Researcher: The target is an HPt domain-containing protein from Cyanophyceae.

Target sequence: MARIEDSGDISLAEFINNHPEFNDLPILDLEVFQDLRLSIDDDLMFSDLVTIYLNSAETLIDEIQIALNNQDVGKFSISCHSLKSTSASIGARKLSYLCKFLEKTSKTGGFNNISIGYFYLIIKEYDQAIAKIQTNVISFMSSPPL

Starting minibinder: RDDDDDDIFDEFLRAAERFRNPSEELYAFFEFYRYLRFDSHDPPSRRKRRLRDFLRFLRESYYGDYNGTFVFAFFAD

Computed backbone of the complex, before any changes:
């Protein structure tokens, strides 16, 4: 049986136990991330895009929290959909997977199977994605040209 | 702008401008990026130019008419 900080949350425990593929996804899919970078072919412009993504994601995460608190399934689903899609496009695979699951779950059952524990998982996965993105962008931008 | 990519670019840009919503504009950018990768017949240099043009639109929409380079907040520590 899963051991999770939001104890007694069967839906979060069920997600962790029944989605083993989630644990195997990369936090940041470097192939997707690098393909986007090379398509732009300008690391300063790419860093601008990354900044726009991060600001958009923070806004969407705030909206997800507000929608959950207000029991607004429609807004929750729309915000999860947006974060899912933009995260997939930048290469944040774990975060995108989680948002996809939450979008589908909210559309089929409202908040019956969605606890605050899922929001804390979004925050964790977002923080991990930031760290991976920062490491890769710092490598691009601050590497000595030596 | 009078080729197929220019018409598609205008359609995505017009959709993004209608809402003036950062998440929808970013979504439109990535949809256009996918179009350029999988459906565009333009040469790579033209696809790159259009992608950069859309990204300039995002910067303007996000930060106004200022053309300066962003400074990542996570670089400032």
């Amino acid at each position: 049986m899963a051991r999770i900080e939001d104890s007694g949350d069967i839906s979060l425990a069920e997600f962790i136990n029944n989605h083993p593929e989630f644990n195997d996804l990369p936090i940041l899919d470097l192939e997707v991330f690098q393909d986007l970078r090379l398509s732009i072919d300008d690391d300063l412009m790419f860093s601008d895009l990354v900044t726009i993504y991060l600001n958009s994601a923070e806004t969407l995460i705030d909206e997800i929290q507000i929608a959950l608190n207000n029991q607004d399934v429609g807004k929750f689903s729309i915000s999860c959909h947006s974060l899912k899609s933009t995260s997939a496009s930048i290469g944040a695979r774990k975060l995108s997977y989680l948002c996809k699951f939450l979008e589908k779950t909210s559309k089929t059952g409202g908040f019956n199977n969605i606890s605050i524990g899922y929001f804390y998982l979004i925050i964790k996965e977002y923080d991990q994605a930031i760290a991976k993105i920062q490491t890769n962008v710092i490598s691009f931008m601050s590497s000595p040209p030596l | 702008r009078d080729d197929d990519d220019d018409d598609i670019f205008d359609e995505f840009l017009r959709a993004a401008e209608r809402f003036r919503n950062p998440s929808e504009e970013l979504y439109a950018f990535f949809e256009f990026y996918r179009y350029l990768r999988f459906d565009s017949h333009d040469p790579p240099s033209r696809r790159k130019r259009r992608l950069r043009d859309f990204l300039r639109f995002l910067r303007e929409s996000y930060y106004g008419d200022y053309n300066g380079t962003f400074v990542f907040a996570f670089f400032a520590d």

Modeller: All structures and binding effects here are computed estimates that experiments would have to confirm.

Researcher: The first trial is F30Y+F74M. In the starting design, our reference, binder F30 sits against target L36, L49, T86 and S89, and binder F74 against target L54. Should I prioritize it?

Modeller: No, predicted binding falls sharply, and no reliable binding pose emerges. Tyrosine's hydroxyl may suit the partly hydrophobic site poorly, but either mutation could be responsible.

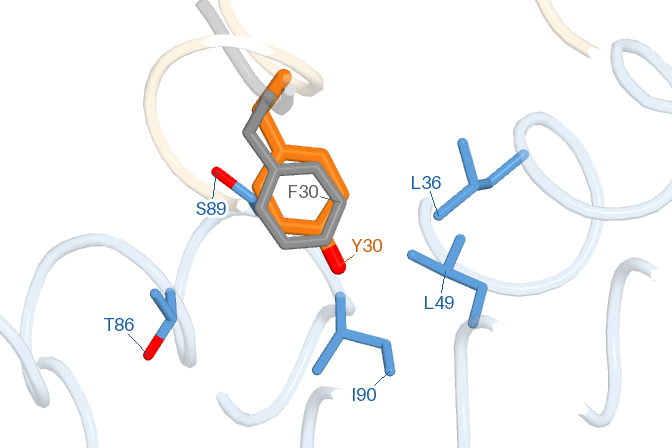
F30Y with target L36, L49, T86, S89 and I90, showing the old side chain in gray, the new in orange and target residues in blue. Here and below, any dashes link polar atoms that lie close in one sampled model; the discussion ignores those that don't recur across predictions.

Researcher: In helix 3, R59 forms a salt bridge with target D48, and Y63 grazes target T51 and N55. Briefly, R59N+Y63E and binding?

Modeller: The pair is predicted to impair it greatly, leaving the pose uncertain. Removing a positive charge and adding a negative one near target D48 may be unfavorable together.

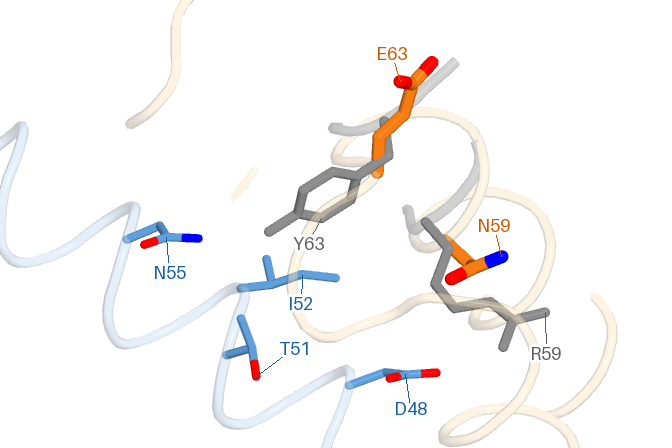
R59N+Y63E laid onto the earlier design's pose, with target D48, T51, I52 and N55.

Researcher: L26W+R59Y changes that arginine and a helix 2 leucine resting on target Y53 and T86. True or false: it would favor binding over the reference.

Modeller: False; it is expected to disfavor binding strongly. Two large rings might crowd the interface, though without a dependable pose that is a guess.

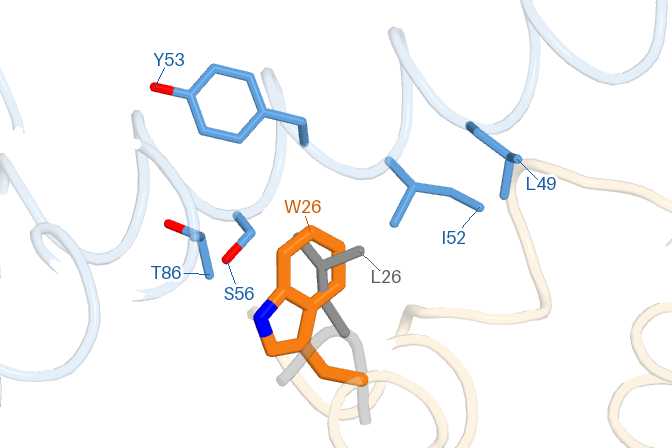
L26W with target L49, I52, Y53, S56 and T86.

Researcher: L26T+F72M alters the same leucine, plus a helix 4 residue with no lasting target contact. Is it worth prioritizing?

Modeller: No, computed binding drops steeply. T26 keeps target T86 but trades Y53 for I52 and S56, while M72 stays unengaged. Threonine may fill leucine's hydrophobic space poorly, although F72M could affect the binder's fold.

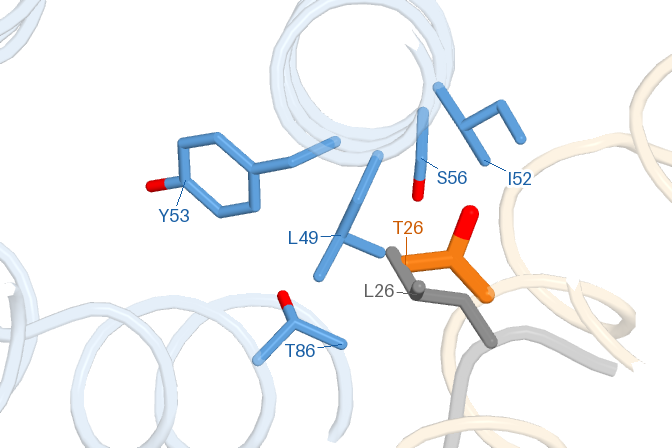
L26T with target L49, I52, Y53, S56 and T86.

Researcher: Binder T69 is a loop residue with no regular target contact, and F74 touches target L54. What does T69S+F74I do to binding?

Modeller: It has essentially no predicted effect. Neither new residue holds a contact, which suggests that the one with target L54 is dispensable.

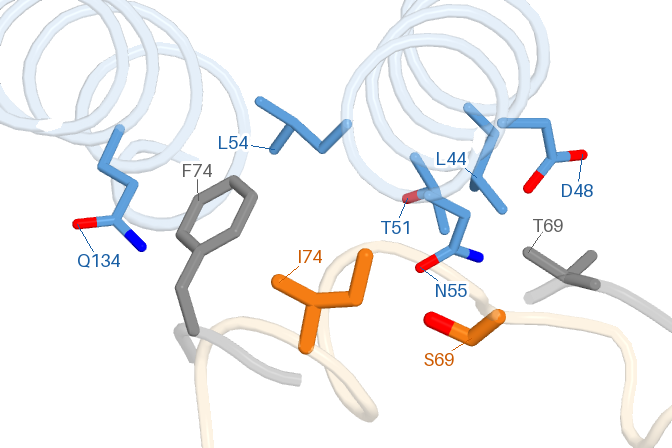
T69S+F74I with target L44, D48, T51, L54, N55 and Q134.

Researcher: F29W+R59N replaces a ring lying against target L49 and the arginine paired with target D48. True or false: this favors binding.

Modeller: False; predicted binding is far weaker, and the binder cannot be placed reliably. Tryptophan may be too large here, but R59N was also part of an earlier setback, so the cause is unresolved.

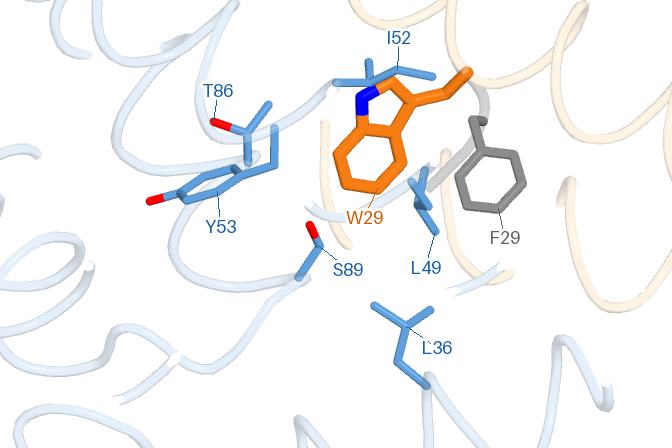
F29W with target L36, L49, I52, Y53, T86 and S89.

Researcher: Binder Y33 touches target L36 and S39 and hydrogen-bonds to the L36 backbone, while R56 just brushes target M45. Should I prioritize Y33F+R56E?

Modeller: No, modelled binding falls a long way, with no trustworthy pose. Phenylalanine lacks the hydroxyl for that bond, and glutamate adds negative charge facing an acidic target. Either could matter.

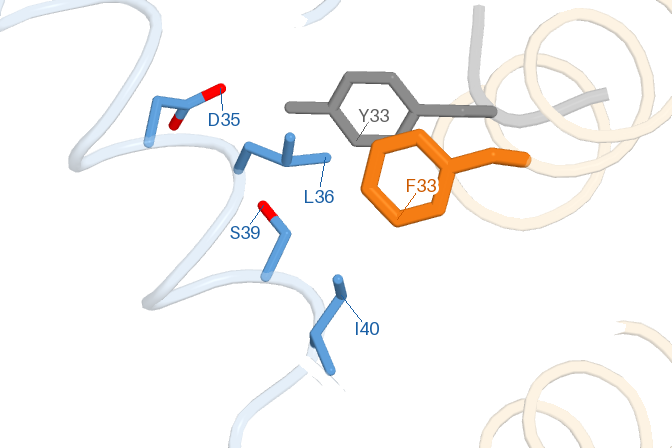
Y33F with target D35, L36, S39 and I40.

Researcher: F30L+L58I changes the ring amid target L36, L49, T86 and S89, and a leucine at the fringe of target L49 and I52. Its effect, briefly?

Modeller: A severe predicted impairment, again without a clear pose. Leucine may not cover what the ring did, and beta-branched isoleucine is less comfortable in a helix.

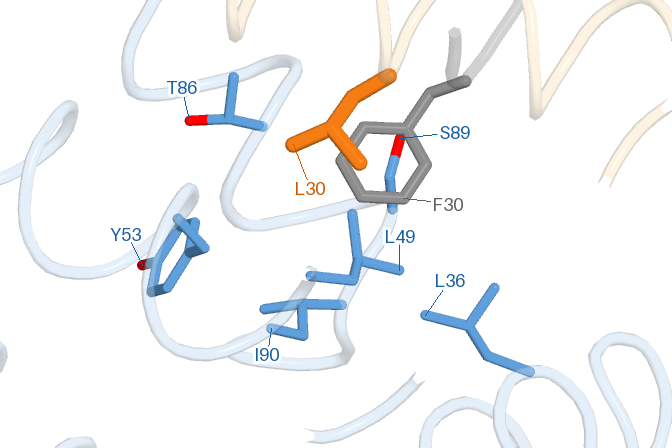
F30L with target L36, L49, Y53, T86, S89 and I90.

Researcher: Binder Y62 lies against target I52 and N55, and F75 against target V137. True or false: Y62G+F75L favors binding.

Modeller: False; it is predicted to weaken binding. G62 makes no stable contact, L75 shifts to target I138 and M141, and binder F74 leaves target L54. Glycine plausibly costs both packing and helix stability, though its share is unknown.

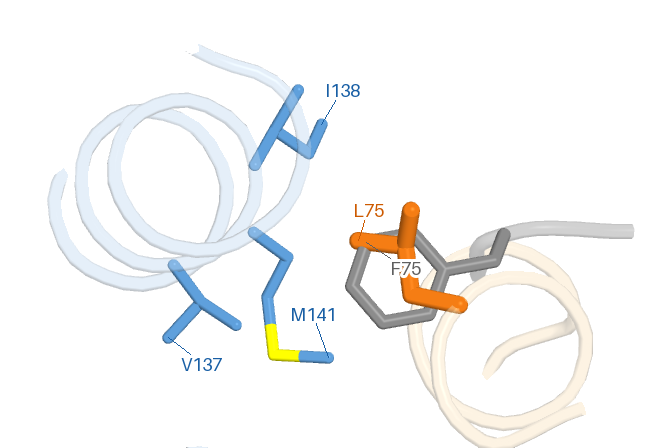
F75L with target V137, I138 and M141, with the old binder laid onto the new pose.

Researcher: Binder Y27 rests on target S85, and F72 has no consistent target partner. Should I prioritize Y27E+F72E?

Modeller: Yes, predicted binding rises, and this becomes the reference. E27 keeps target S85 and gains a hydrogen bond to target S82, a good match of carboxylate and hydroxyl. E72 remains out of contact. The new bond may help, but so might replacing a hydrophobic ring at 72.

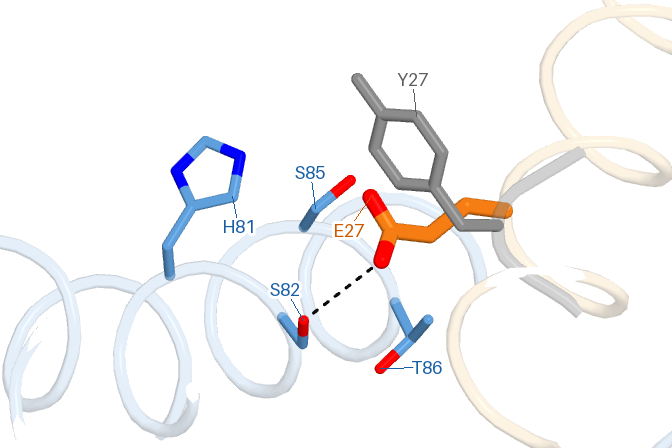
Y27E with target H81, S82, S85 and T86.

Researcher: In this reference, F30 still meets target L36, L49, T86 and S89, and F74 meets target L54 and Q134. How does F30Y+F74S affect binding?

Modeller: It impairs it in the prediction. Y30 retains only the polar T86 and S89, S74 merely skims Q134, and binder Y33 loses its bond to the target L36 backbone. Since F74I was tolerated, I suspect the hydroxyl at 30, though serine at 74 isn't cleared.

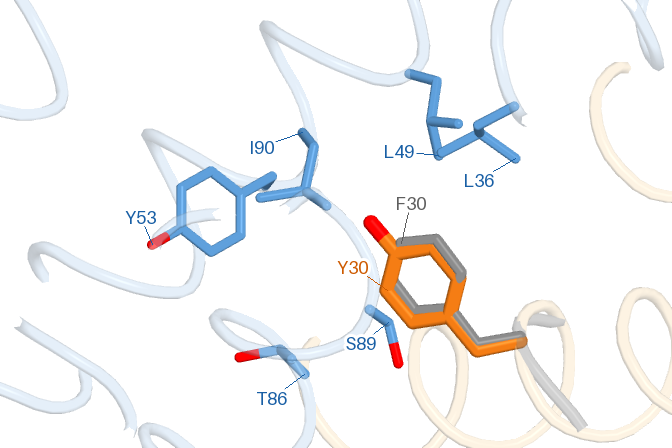
F30Y with target L36, L49, Y53, T86, S89 and I90.

Researcher: Binder L55 nestles among target I40, M45 and L49, and R59 pairs with target D48. True or false: L55N+R59Y favors binding.

Modeller: False; computed binding is much weaker. N55 hydrogen-bonds to the target M45 backbone but gives up the hydrophobic packing, and Y59 touches D48 without a salt bridge. Binder Y33 and R52 lose backbone bonds to target L36 and I40, and R37 loses packing with target D35. A polar amide in that oily patch may unsettle its surroundings.

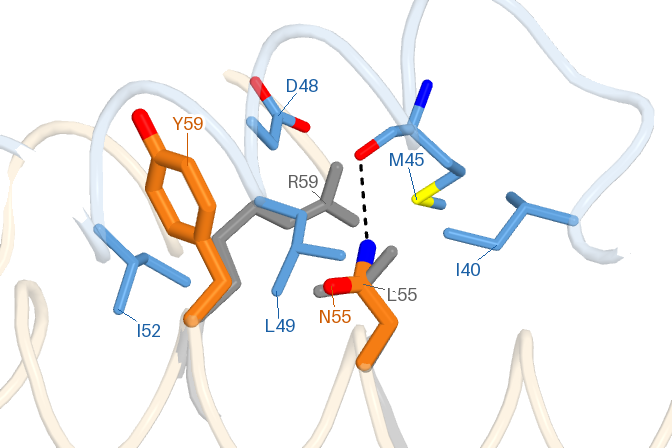
L55N+R59Y with target I40, M45, D48, L49 and I52.

Researcher: Binder F29 contacts target L49, while F75 now only grazes target Q134. Does F29L+F75L deserve priority?

Modeller: No, expected binding falls sharply. L29 still reaches L49, and L75 has no persistent partner. The contacts don't explain so large a drop.

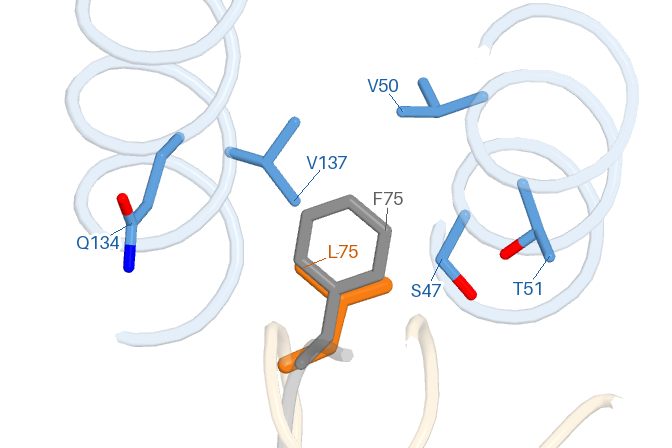
F75L with target S47, V50, T51, Q134 and V137.

Researcher: F29L+D77N pairs that same change beside target L49 with one at the binder's last residue, which has no regular contact. Binding, briefly?

Modeller: Predicted to be impaired, though less severely. L29 again touches L49, and N77 stays free. F29L is common to both trials, hinting that the ring supplies a fit that leucine cannot.

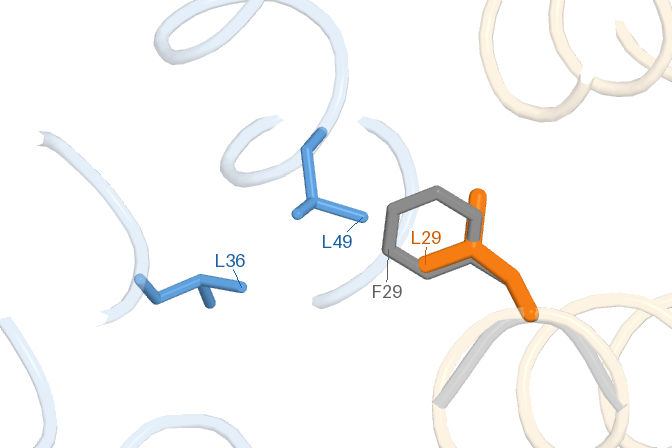
F29L with target L36 and L49.

Researcher: Binder L58 lightly touches target I52, as F75 does target Q134. True or false: L58N+F75Y favors binding.

Modeller: False; it is predicted to disfavor binding heavily. Neither new residue keeps a contact. Binder S23 gains a hydrogen bond to target S56, but F30 loses target L49, and R52 loses its salt bridge and backbone bond with target D41. Perhaps L58 helps hold the binder's helices in position.

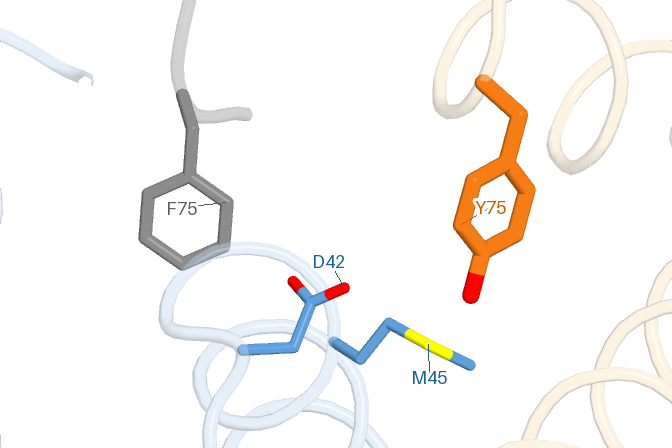
F75Y with target D42 and M45, with the old binder laid onto the new pose.

Researcher: Binder S23 sits against target L60, and R59 has its salt bridge to target D48. Should I prioritize S23T+R59I?

Modeller: Yes, modelled binding rises, making this the reference. T23 keeps L60 and hydrogen-bonds to target S56. I59 lies against target M45 and D48, while binder Y33 loses touch with target S39. So the salt bridge is not essential. Isoleucine may extend the hydrophobic patch more neatly than asparagine or tyrosine, but T23 could account for the gain.

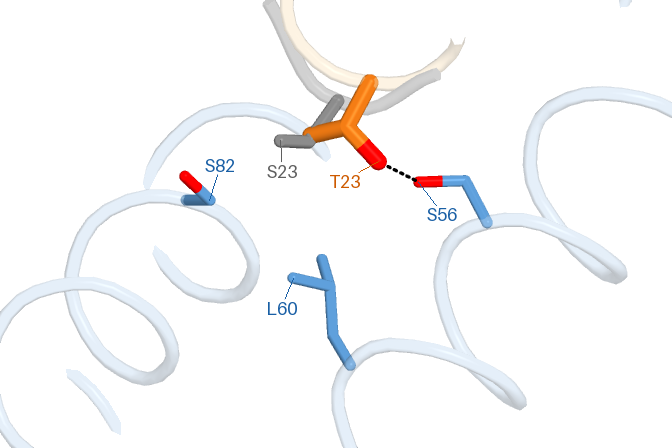
S23T with target S56, L60 and S82.

Researcher: Binder R37 forms a salt bridge with target D35, and L51 leans on target S39 and I40. Briefly, R37Y+L51K and binding?

Modeller: The prediction is that it impairs it. Y37 has no lasting contact, and K51 hydrogen-bonds to S39 but leaves I40. Binder Y33 regains target S39 yet loses its bond to the L36 backbone. The new bond probably cannot repay the lost charge pairing and packing.

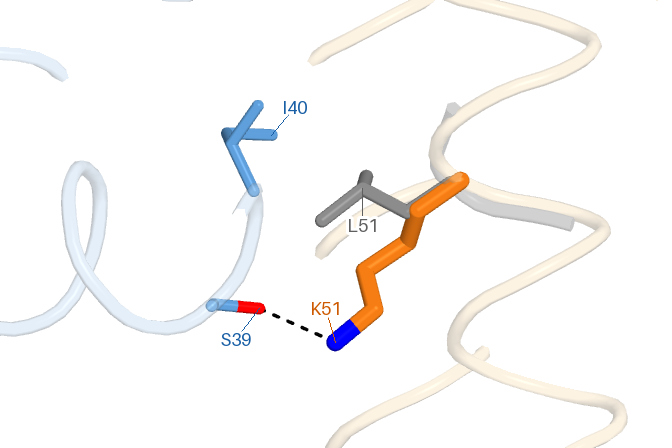
L51K with target S39 and I40.

Researcher: Which design is best overall?

Modeller: The one carrying S23T+Y27E+R59I+F72E. It is predicted to bind better than the start, with a confidently modelled interface.

Final sequence: RDDDDDDIFDEFLRAAERFRNPTEELEAFFEFYRYLRFDSHDPPSRRKRRLRDFLRFLIESYYGDYNGTFVEAFFAD

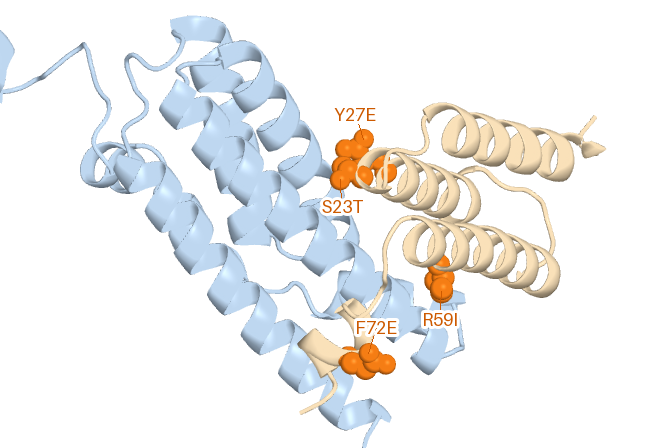
The final complex, with the target pale blue, the binder pale orange and side chains that differ from the start as orange spheres.

Researcher: What does this target want from a binder?

Modeller: The predictions favor a hydrophobic center on binder helices 2 and 3. L26, F29 and F30 cover target L49, I52, Y53 and T86, while L51, L55 and I59 cover target I40 and M45. Binder L58 and Y62 meet target I52.

Around that center, they favor positive side chains facing acidic ones: binder R37 with target D35, and K48 and R52 with target D41. Hydrogen bonds complete the rim, from binder T23, E27 and R34 to target S56, S82 and S89, and from binder Y33, Y62 and Y63 to the target's L36 backbone, N55 and D48.

Because mutations came in pairs, single-position preferences remain inferences. The predictions argue against resizing L26, F29 or F30, adding a hydroxyl at 30 or removing it at 33, putting polar residues at 51, 55 or 58, and stripping the side chain from 62. They also discourage trading established packing for a lone hydrogen bond.